# Substitutions in an antibody Fv against a cysteine methyltransferase

Target, a Terrabacteria group cysteine methyltransferase or possibly one domain of it: MAEIIDRIRDIPVGSVQTYGDIDPAAPRLVGRVLATTHEGLPWHRVIRANGTIPKGQRQRELLLEEGVPMRGDRVDLDRARA

Starting Fv, with heavy (HC) and light (LC) chains each numbered sequentially: VH: EVQLQQSGPELVQPGASVKISCKTSGYTFTIYPMHWVKQSHGKSLEWIGGIAPAISQASYKQSFKDKATLTVDKSSSTAYMELNSLTSEDSAVYYCATIGLAYWGQGTLVTVSA VL: DILLTQSPAILSVSPGERVSFSCRASQSIGTMLHWFQQRINGSPRLLIEYATNLMSGIPSRFSGSGSGTDFTLTINSVESEDIADYYCQQANQLPKTFGSGTKLEIK

Here is the predicted structure of the unmutated complex.
Amino acid sequence: MAEIIDRIRDIPVGSVQTYGDIDPAAPRLVGRVLATTHEGLPWHRVIRANGTIPKGQRQRELLLEEGVPMRGDRVDLDRARA
Amino acid sequence: EVQLQQSGPELVQPGASVKISCKTSGYTFTIYPMHWVKQSHGKSLEWIGGIAPAISQASYKQSFKDKATLTVDKSSSTAYMELNSLTSEDSAVYYCATIGLAYWGQGTLVTVSA
Amino acid sequence: DILLTQSPAILSVSPGERVSFSCRASQSIGTMLHWFQQRINGSPRLLIEYATNLMSGIPSRFSGSGSGTDFTLTINSVESEDIADYYCQQANQLPKTFGSGTKLEIK
Repeated sequence: MAEIIDRIRDIPVGSVQTYGDIDPAAPRLVGRVLATTHEGLPWHRVIRANGTIPKGQRQRELLLEEGVPMRGDRVDLDRARA
Repeated sequence: EVQLQQSGPELVQPGASVKISCKTSGYTFTIYPMHWVKQSHGKSLEWIGGIAPAISQASYKQSFKDKATLTVDKSSSTAYMELNSLTSEDSAVYYCATIGLAYWGQGTLVTVSA
Repeated sequence: DILLTQSPAILSVSPGERVSFSCRASQSIGTMLHWFQQRINGSPRLLIEYATNLMSGIPSRFSGSGSGTDFTLTINSVESEDIADYYCQQANQLPKTFGSGTKLEIK
């Protein structure tokens, strides 16, 4: 829990990580941490392994504001992965 | 609650500079970019630029690159915009806004006297 | 840059009437469009995000529709407190851009 929170908090502006990047053994636990923590985490920097954006339009807008490289509607993981 | 409190109105002479502050509270300052928006009297809203506070990285609309400088002070959760070489065309209300444009400051009136 | 064209510039209606505001984008922006209200001497207030999503605390008489290039803000039954300027704003790409606004007047 605290390790997952710290890893999310430490994702740099303009970069992303996948759920599996944060916790390879338990990617679904990362999703639960994001859903249940009250801390203001940079949740928008966490995306799916295929580059799709789980939280839709709000997440996409926030990523665009940070200059995250995009490939269509997906994040360009080769360029954006922290 | 999210609050953005801007510095007070400015009356300045042409050629001067002005620095507007935007003090924030009620959210984690370093997570979301701060945006600045210009509204001239009788005109629409115009995005000036935004700054990512964690690394002090700013991006600007091209027309504002030589006019505006965005900075932050992370220790006080305060964003700043400096406007240089002021002319009458710079007279406007300037807003800070964050979390996209969901939360806005009250605006800062800048008047450049001839 | 994505141009947003709002029409008409001024809407003049009687209390209780239905009114619609138009916003057209110069290229498709999907549903990445927001609507703002600005009363005299006030800051912009976000009414509707992502074309259709009514913000918390905004009266249910406000609604939004559209996708792609054509977007509409509707007030089902105008009240005197709705006197304001209304702006659309696209969030599909930087720079962020706004329409020129529509002023709502009450007869």

All structures, and all gains, losses and neutral effects described here, are computed estimates rather than measurements.

Trial 1. HC Ile31Tyr, HC Ile99Met and LC Tyr50Ala are made in the starting design, the first reference. HC Ile31 rests against target Gly40, Leu41 and Pro42, HC Ile99 grazes Arg58, and LC Tyr50 lies against Gln57 and Arg58, hydrogen-bonding to Glu61 and the Arg58 backbone. The set is predicted to destabilize the complex greatly. No reliable pose emerges, though removing the well-connected tyrosine is a plausible cause.

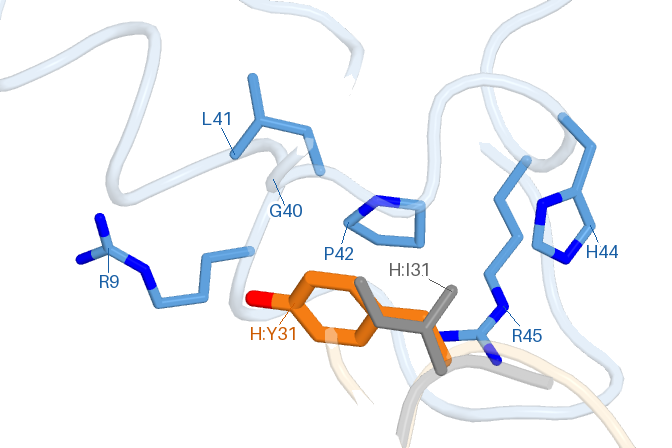
HC Ile31Tyr near target Gly40, Leu41 and Pro42, with the old side chain gray, the new one orange and target residues blue. Only one of the repeated predictions is pictured each time, with dashes for its possible hydrogen bonds; some don't hold up in repeat predictions, and the text doesn't count them.

Trial 2. LC Ala91Asn and LC Leu94Met replace an alanine packed against target Glu61 and a leucine that skims Leu64 and Glu65. A large destabilization is predicted. The pose is uncertain, but asparagine may be too bulky beside Glu61.

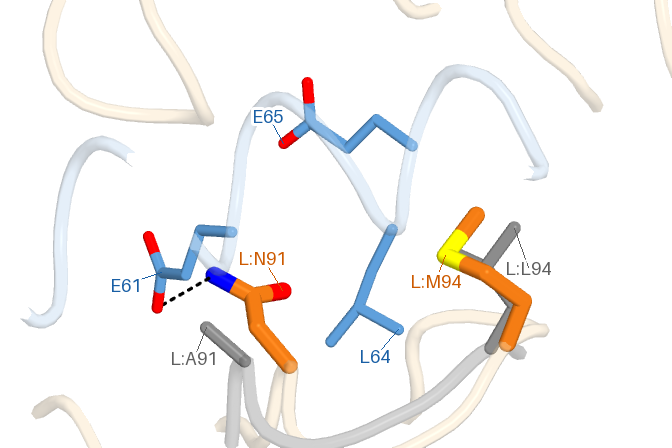
LC Ala91Asn and LC Leu94Met with target Glu61, Leu64 and Glu65.

Trial 3. The substitutions are HC Tyr32Asn, HC Ile55Met and HC Gly100Asp. The tyrosine hydrogen-bonds to target Trp43 and contacts Leu62, the isoleucine meets Val13, and the glycine lies close to Glu61, Leu62 and Glu65. Together they are predicted to destabilize the complex severely. Without a dependable pose, repulsion between aspartate and the glutamates is only a hypothesis.

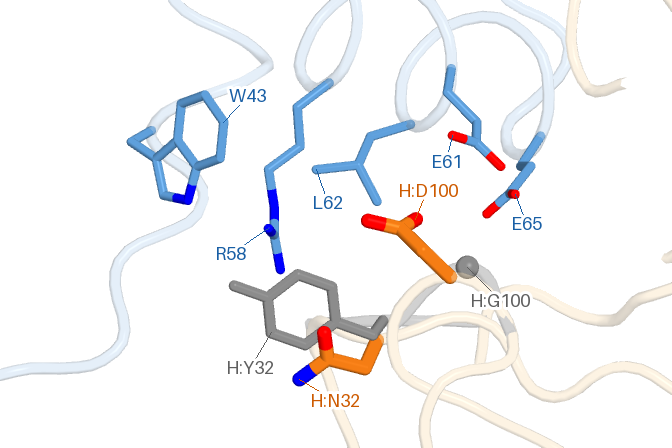
HC Gly100Asp and HC Tyr32Asn with target Trp43, Glu61, Leu62 and Glu65.

Trial 4. HC Gly100Pro alters the glycine beside target Glu61 and Glu65, while LC Tyr50Leu replaces the ring bonded to Glu61 and Arg58. The pair is predicted to destabilize the complex. Proline packs against Glu61, Leu62 and Glu65, and leucine still contacts Gln57 and Arg58. However, the hydrogen bonds of LC Tyr50 disappear, as does that from HC Tyr32 to Trp43, suggesting that added packing cannot repay these polar losses.

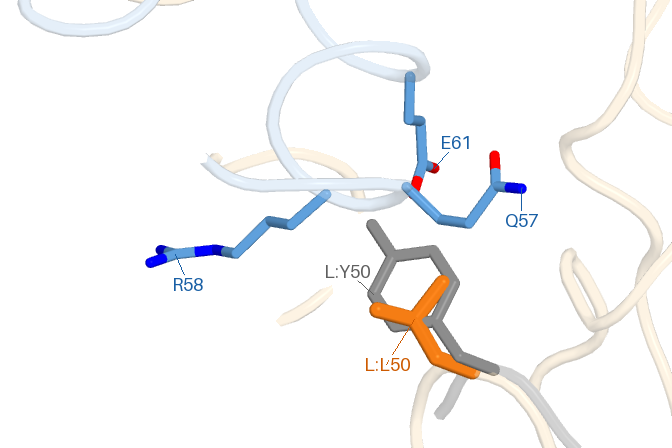
LC Tyr50Leu with target Gln57, Arg58 and Glu61.

Trial 5. HC Ile31Leu and LC Leu94Ile exchange isomers. HC Ile31 covers the target's Gly40–Pro42 loop and bonds through its backbone to Arg45, while LC Leu94 brushes Leu64 and Glu65. Predicted stability is essentially unchanged, and the reference stays. HC Leu31 keeps the loop packing without the Arg45 bond, and LC Ile94 grazes only Leu64, so both sites seem to accept either shape.

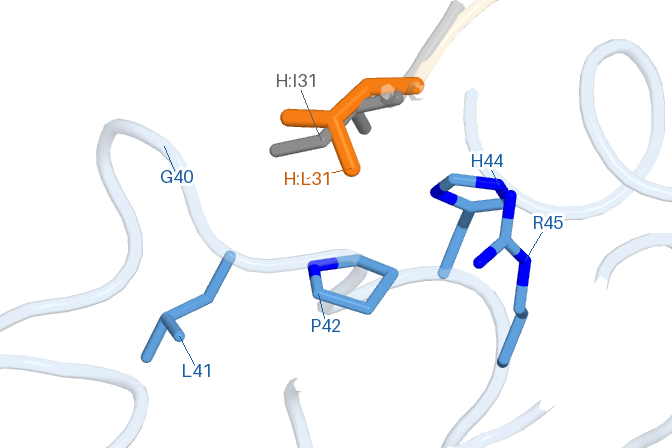
HC Ile31Leu with target Gly40, Leu41, Pro42 and Arg45.

Trial 6. HC Tyr32Val, HC Ala52Phe and LC Tyr50Lys change the partners of target Trp43, Val13 and the Gln57/Arg58/Glu61 patch, respectively. The prediction is a much less stable complex. No trustworthy pose is available, but losing both tyrosines probably costs hydrogen bonds and packing.

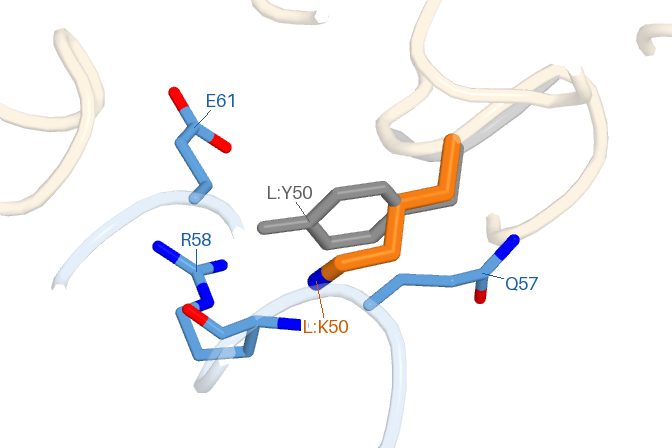
LC Tyr50Lys, laid onto the earlier design's pose, with target Gln57, Arg58 and Glu61.

Trial 7. HC Ala102Val, LC Tyr50Lys and LC Asn92Gln are combined. The alanine has no lasting target contact, the tyrosine bonds to Arg58 and Glu61, and the asparagine bonds to Arg60. These are predicted to destabilize the complex sharply, leaving the pose unresolved. Lysine may be a poor replacement for a flat ring beside positively charged Arg58, though it is never tested alone.

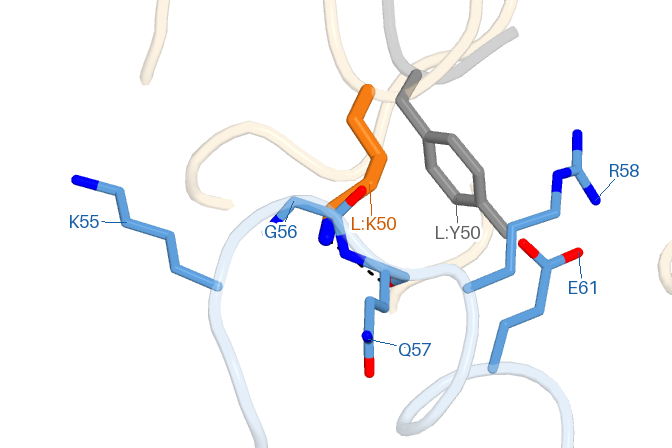
LC Tyr50Lys with target Gln57, Arg58 and Glu61.

Trial 8. HC Ile31Leu joins HC Gly100Glu and LC Met32Thr. The isoleucine covers target Gly40–Pro42, the glycine borders Glu61 and Glu65, and the methionine lies against Gln57 and Glu61. Predicted stability falls steeply, and no pose is reliable. Since HC Leu31 is tolerated in trial 5, suspicion falls on the added acid or the shortened LC side chain.

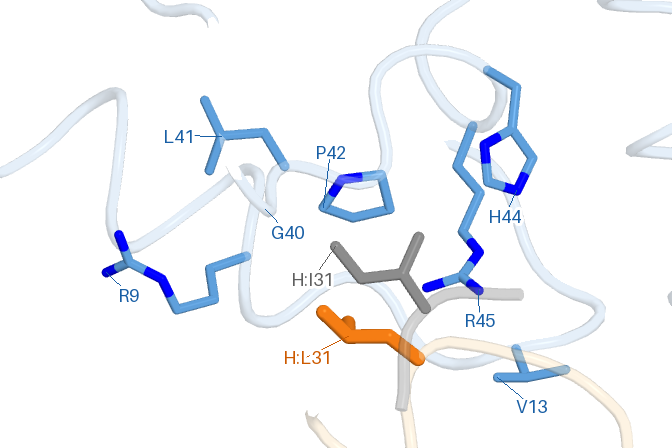
HC Ile31Leu with target Gly40, Leu41, Pro42 and His44.

Trial 9. HC Ala52Lys and LC Leu94Ile replace an alanine against target Val13 and a leucine at the fringe of Leu64 and Glu65. The pair is predicted to stabilize the complex and becomes the reference. Lysine keeps Val13 and reaches Glu66, packing against it and hydrogen-bonding to its backbone. HC Ile99 gains a backbone bond to Arg58, while LC Tyr50 loses its bond to that residue. LC Ile94 still only grazes Leu64 and appears in neutral trial 5, so the lysine's reach likely explains the gain.

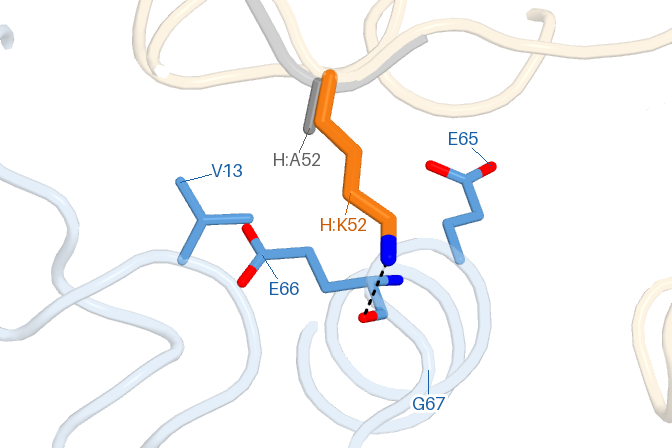
HC Ala52Lys with target Val13, Glu65, Glu66 and Gly67.

Trial 10. The substitutions are HC Ile31Leu, HC Pro33Ala and HC Gly100Ser. The isoleucine sits on target Gly40–Pro42, the proline skims Glu65, and the glycine lightly contacts Arg58, Glu61, Leu62 and Glu65. A more stable complex is predicted, and all three carry forward. Leucine adds His44, alanine still skims Glu65, and serine packs against Glu61 and hydrogen-bonds to Glu65. The bonds from HC Tyr32 to Trp43 and HC Ile99 to Arg58 lapse. A small hydroxyl donor plausibly suits the acidic helix, although its contribution is not isolated.

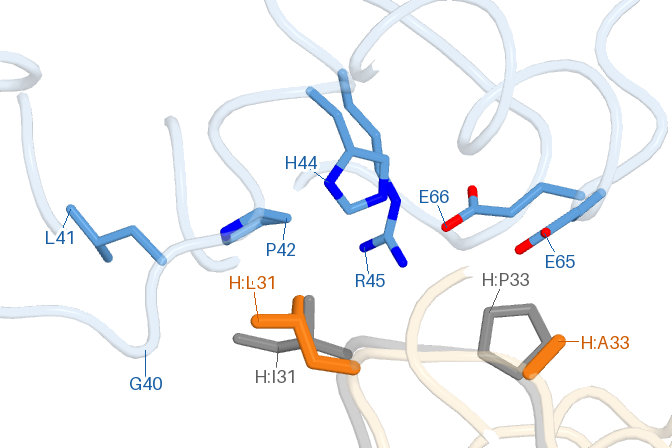
HC Ile31Leu and HC Pro33Ala with target Gly40, Leu41, Pro42, His44 and Glu65.

Trial 11. HC Ala102Lys, LC Met55Glu and LC Ile94Glu add charges at two sites without steady target contact and one that brushes Leu64. They are predicted to stabilize the complex, giving a new reference. LC Glu55 just reaches Arg58, an opposite charge, and the HC Tyr32 and HC Ile99 hydrogen bonds return. Yet HC Lys102 sits near like-charged Arg58, and LC Glu94 grazes Glu65, so the contacts do not fully explain the gain.

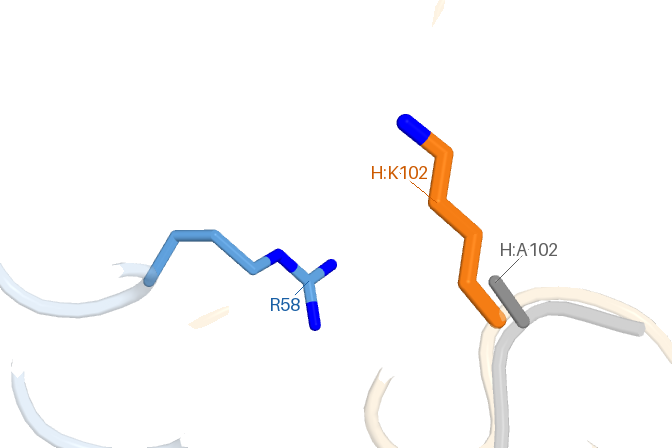
HC Ala102Lys with target Arg58.

Trial 12. HC Ser100Ala, LC Tyr50Trp and LC Glu94Asn come next. The serine bonds to target Glu65, the tyrosine now packs against Gln57, Arg58 and Glu61 while bonding to Glu61 and the Gln57 backbone, and the glutamate grazes Glu65. The complex is predicted to be far less stable. Alanine loses the Glu65 bond, tryptophan keeps the Glu61 bond but not the Gln57 one, and asparagine makes no steady contact. HC Ile99 also releases Arg58. The thinner hydrogen-bond network is the likely cause.

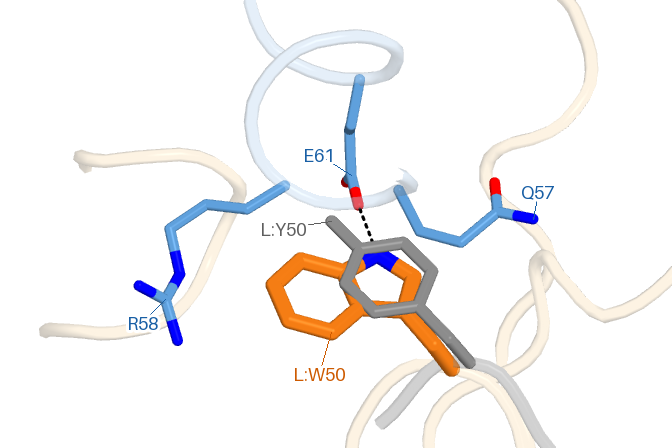
LC Tyr50Trp with target Gln57, Arg58 and Glu61.

Trial 13. HC Leu31Ile, HC Ala33Phe and HC Ala54Gln alter the leucine on target Gly40–Pro42 and alanines that brush Glu65 and Val13, respectively. This set is predicted to destabilize the complex. Isoleucine keeps the loop contacts, phenylalanine packs against Glu65 and glutamine bonds to Arg45, but LC Tyr50 stops packing against Glu61. The added bulk may shift the fit, though the contacts offer no clear explanation.

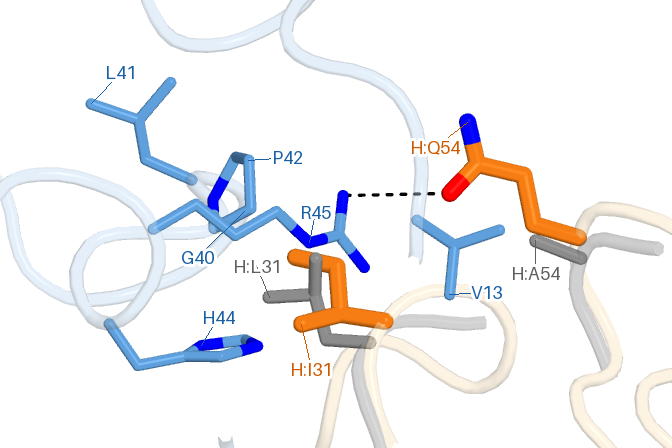
HC Leu31Ile and HC Ala54Gln with target Val13, Gly40, Leu41, Pro42 and Arg45.

Trial 14. HC Ser100Leu, LC His34Tyr and LC Lys96Ile replace a hydrogen-bond partner of target Glu65, a hydrogen-bond partner of Glu61, and a lysine forming salt bridges with both. The predicted destabilization is large. Tyrosine keeps the Glu61 bond, but leucine offers only packing and isoleucine loses contact. The HC Tyr32 and HC Ile99 bonds vanish, as does HC His35 packing against Glu65. Depriving the glutamates of polar and charged partners is probably costly.

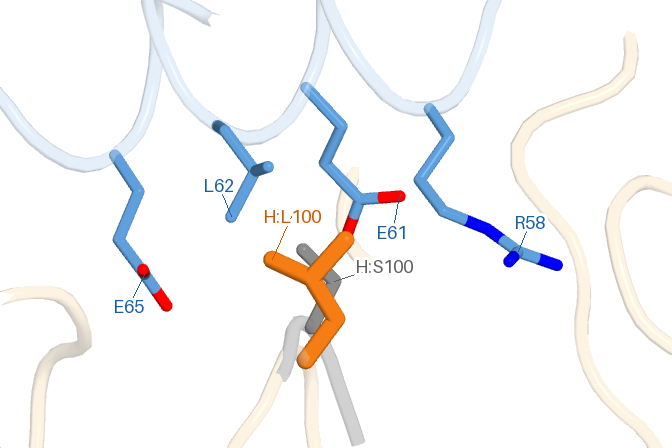
HC Ser100Leu with target Glu61, Leu62 and Glu65.

Trial 15. HC Thr28Ser, HC Lys52Arg and LC Thr31Val change a threonine against target Gly40, the lysine spanning Val13 and Glu66, and a threonine bonded to Gln57. They are predicted to destabilize the complex strongly. Serine scarcely reaches Gly40, arginine moves the hydrogen bond from the Glu66 backbone to that of Glu65, and valine contacts Gln57 without bonding. These modest losses may add up, but none can be singled out.

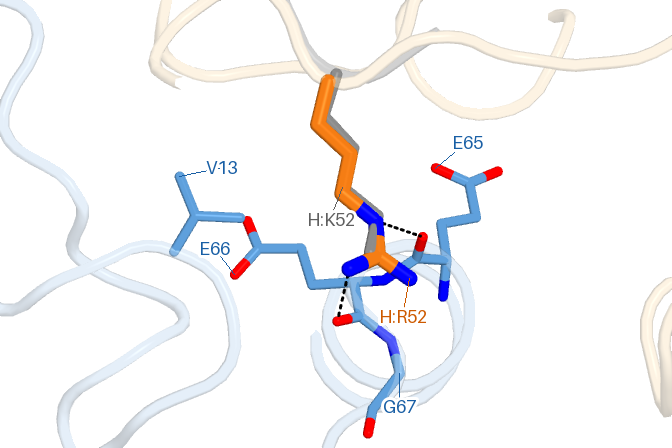
HC Lys52Arg with target Val13, Glu65 and Glu66.

The best design comes from trial 11, with a confidently modelled interface and much greater predicted stability than the start. It carries HC Ile31Leu, Pro33Ala, Ala52Lys, Gly100Ser and Ala102Lys, plus LC Met55Glu and Leu94Glu.

Final sequence: VH: EVQLQQSGPELVQPGASVKISCKTSGYTFTLYAMHWVKQSHGKSLEWIGGIKPAISQASYKQSFKDKATLTVDKSSSTAYMELNSLTSEDSAVYYCATISLKYWGQGTLVTVSA VL: DILLTQSPAILSVSPGERVSFSCRASQSIGTMLHWFQQRINGSPRLLIEYATNLESGIPSRFSGSGSGTDFTLTINSVESEDIADYYCQQANQEPKTFGSGTKLEIK

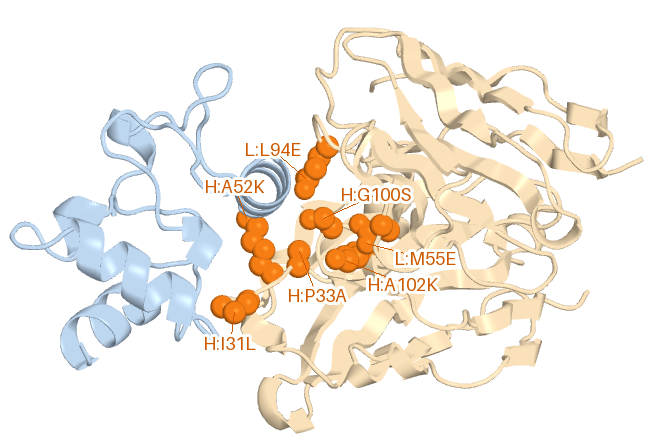
The whole final complex, with the target pale blue, the binder pale orange and side chains that differ from the start as orange spheres.

The predictions favor surrounding target Glu61 and Glu65 with hydrogen-bond donors and positive charge: LC Lys96, LC His34, HC His35 and a small hydroxyl at HC Ser100. They favor tyrosine at LC position 50, since every trial replacing it fares worse, with LC Thr31, LC Glu49 and LC Asn92 as polar partners for Gln57, Arg58 and Arg60. On the heavy chain, they favor a branched aliphatic residue at 31 against Gly40–Pro42, tyrosine at 32 beside Trp43 and Leu62, and lysine at 52 reaching from Val13 to Glu66. Although substitutions are always tested in combination, the predictions argue against acidic or large side chains at HC position 100, and against trading the polar contacts around these glutamates for hydrophobic packing.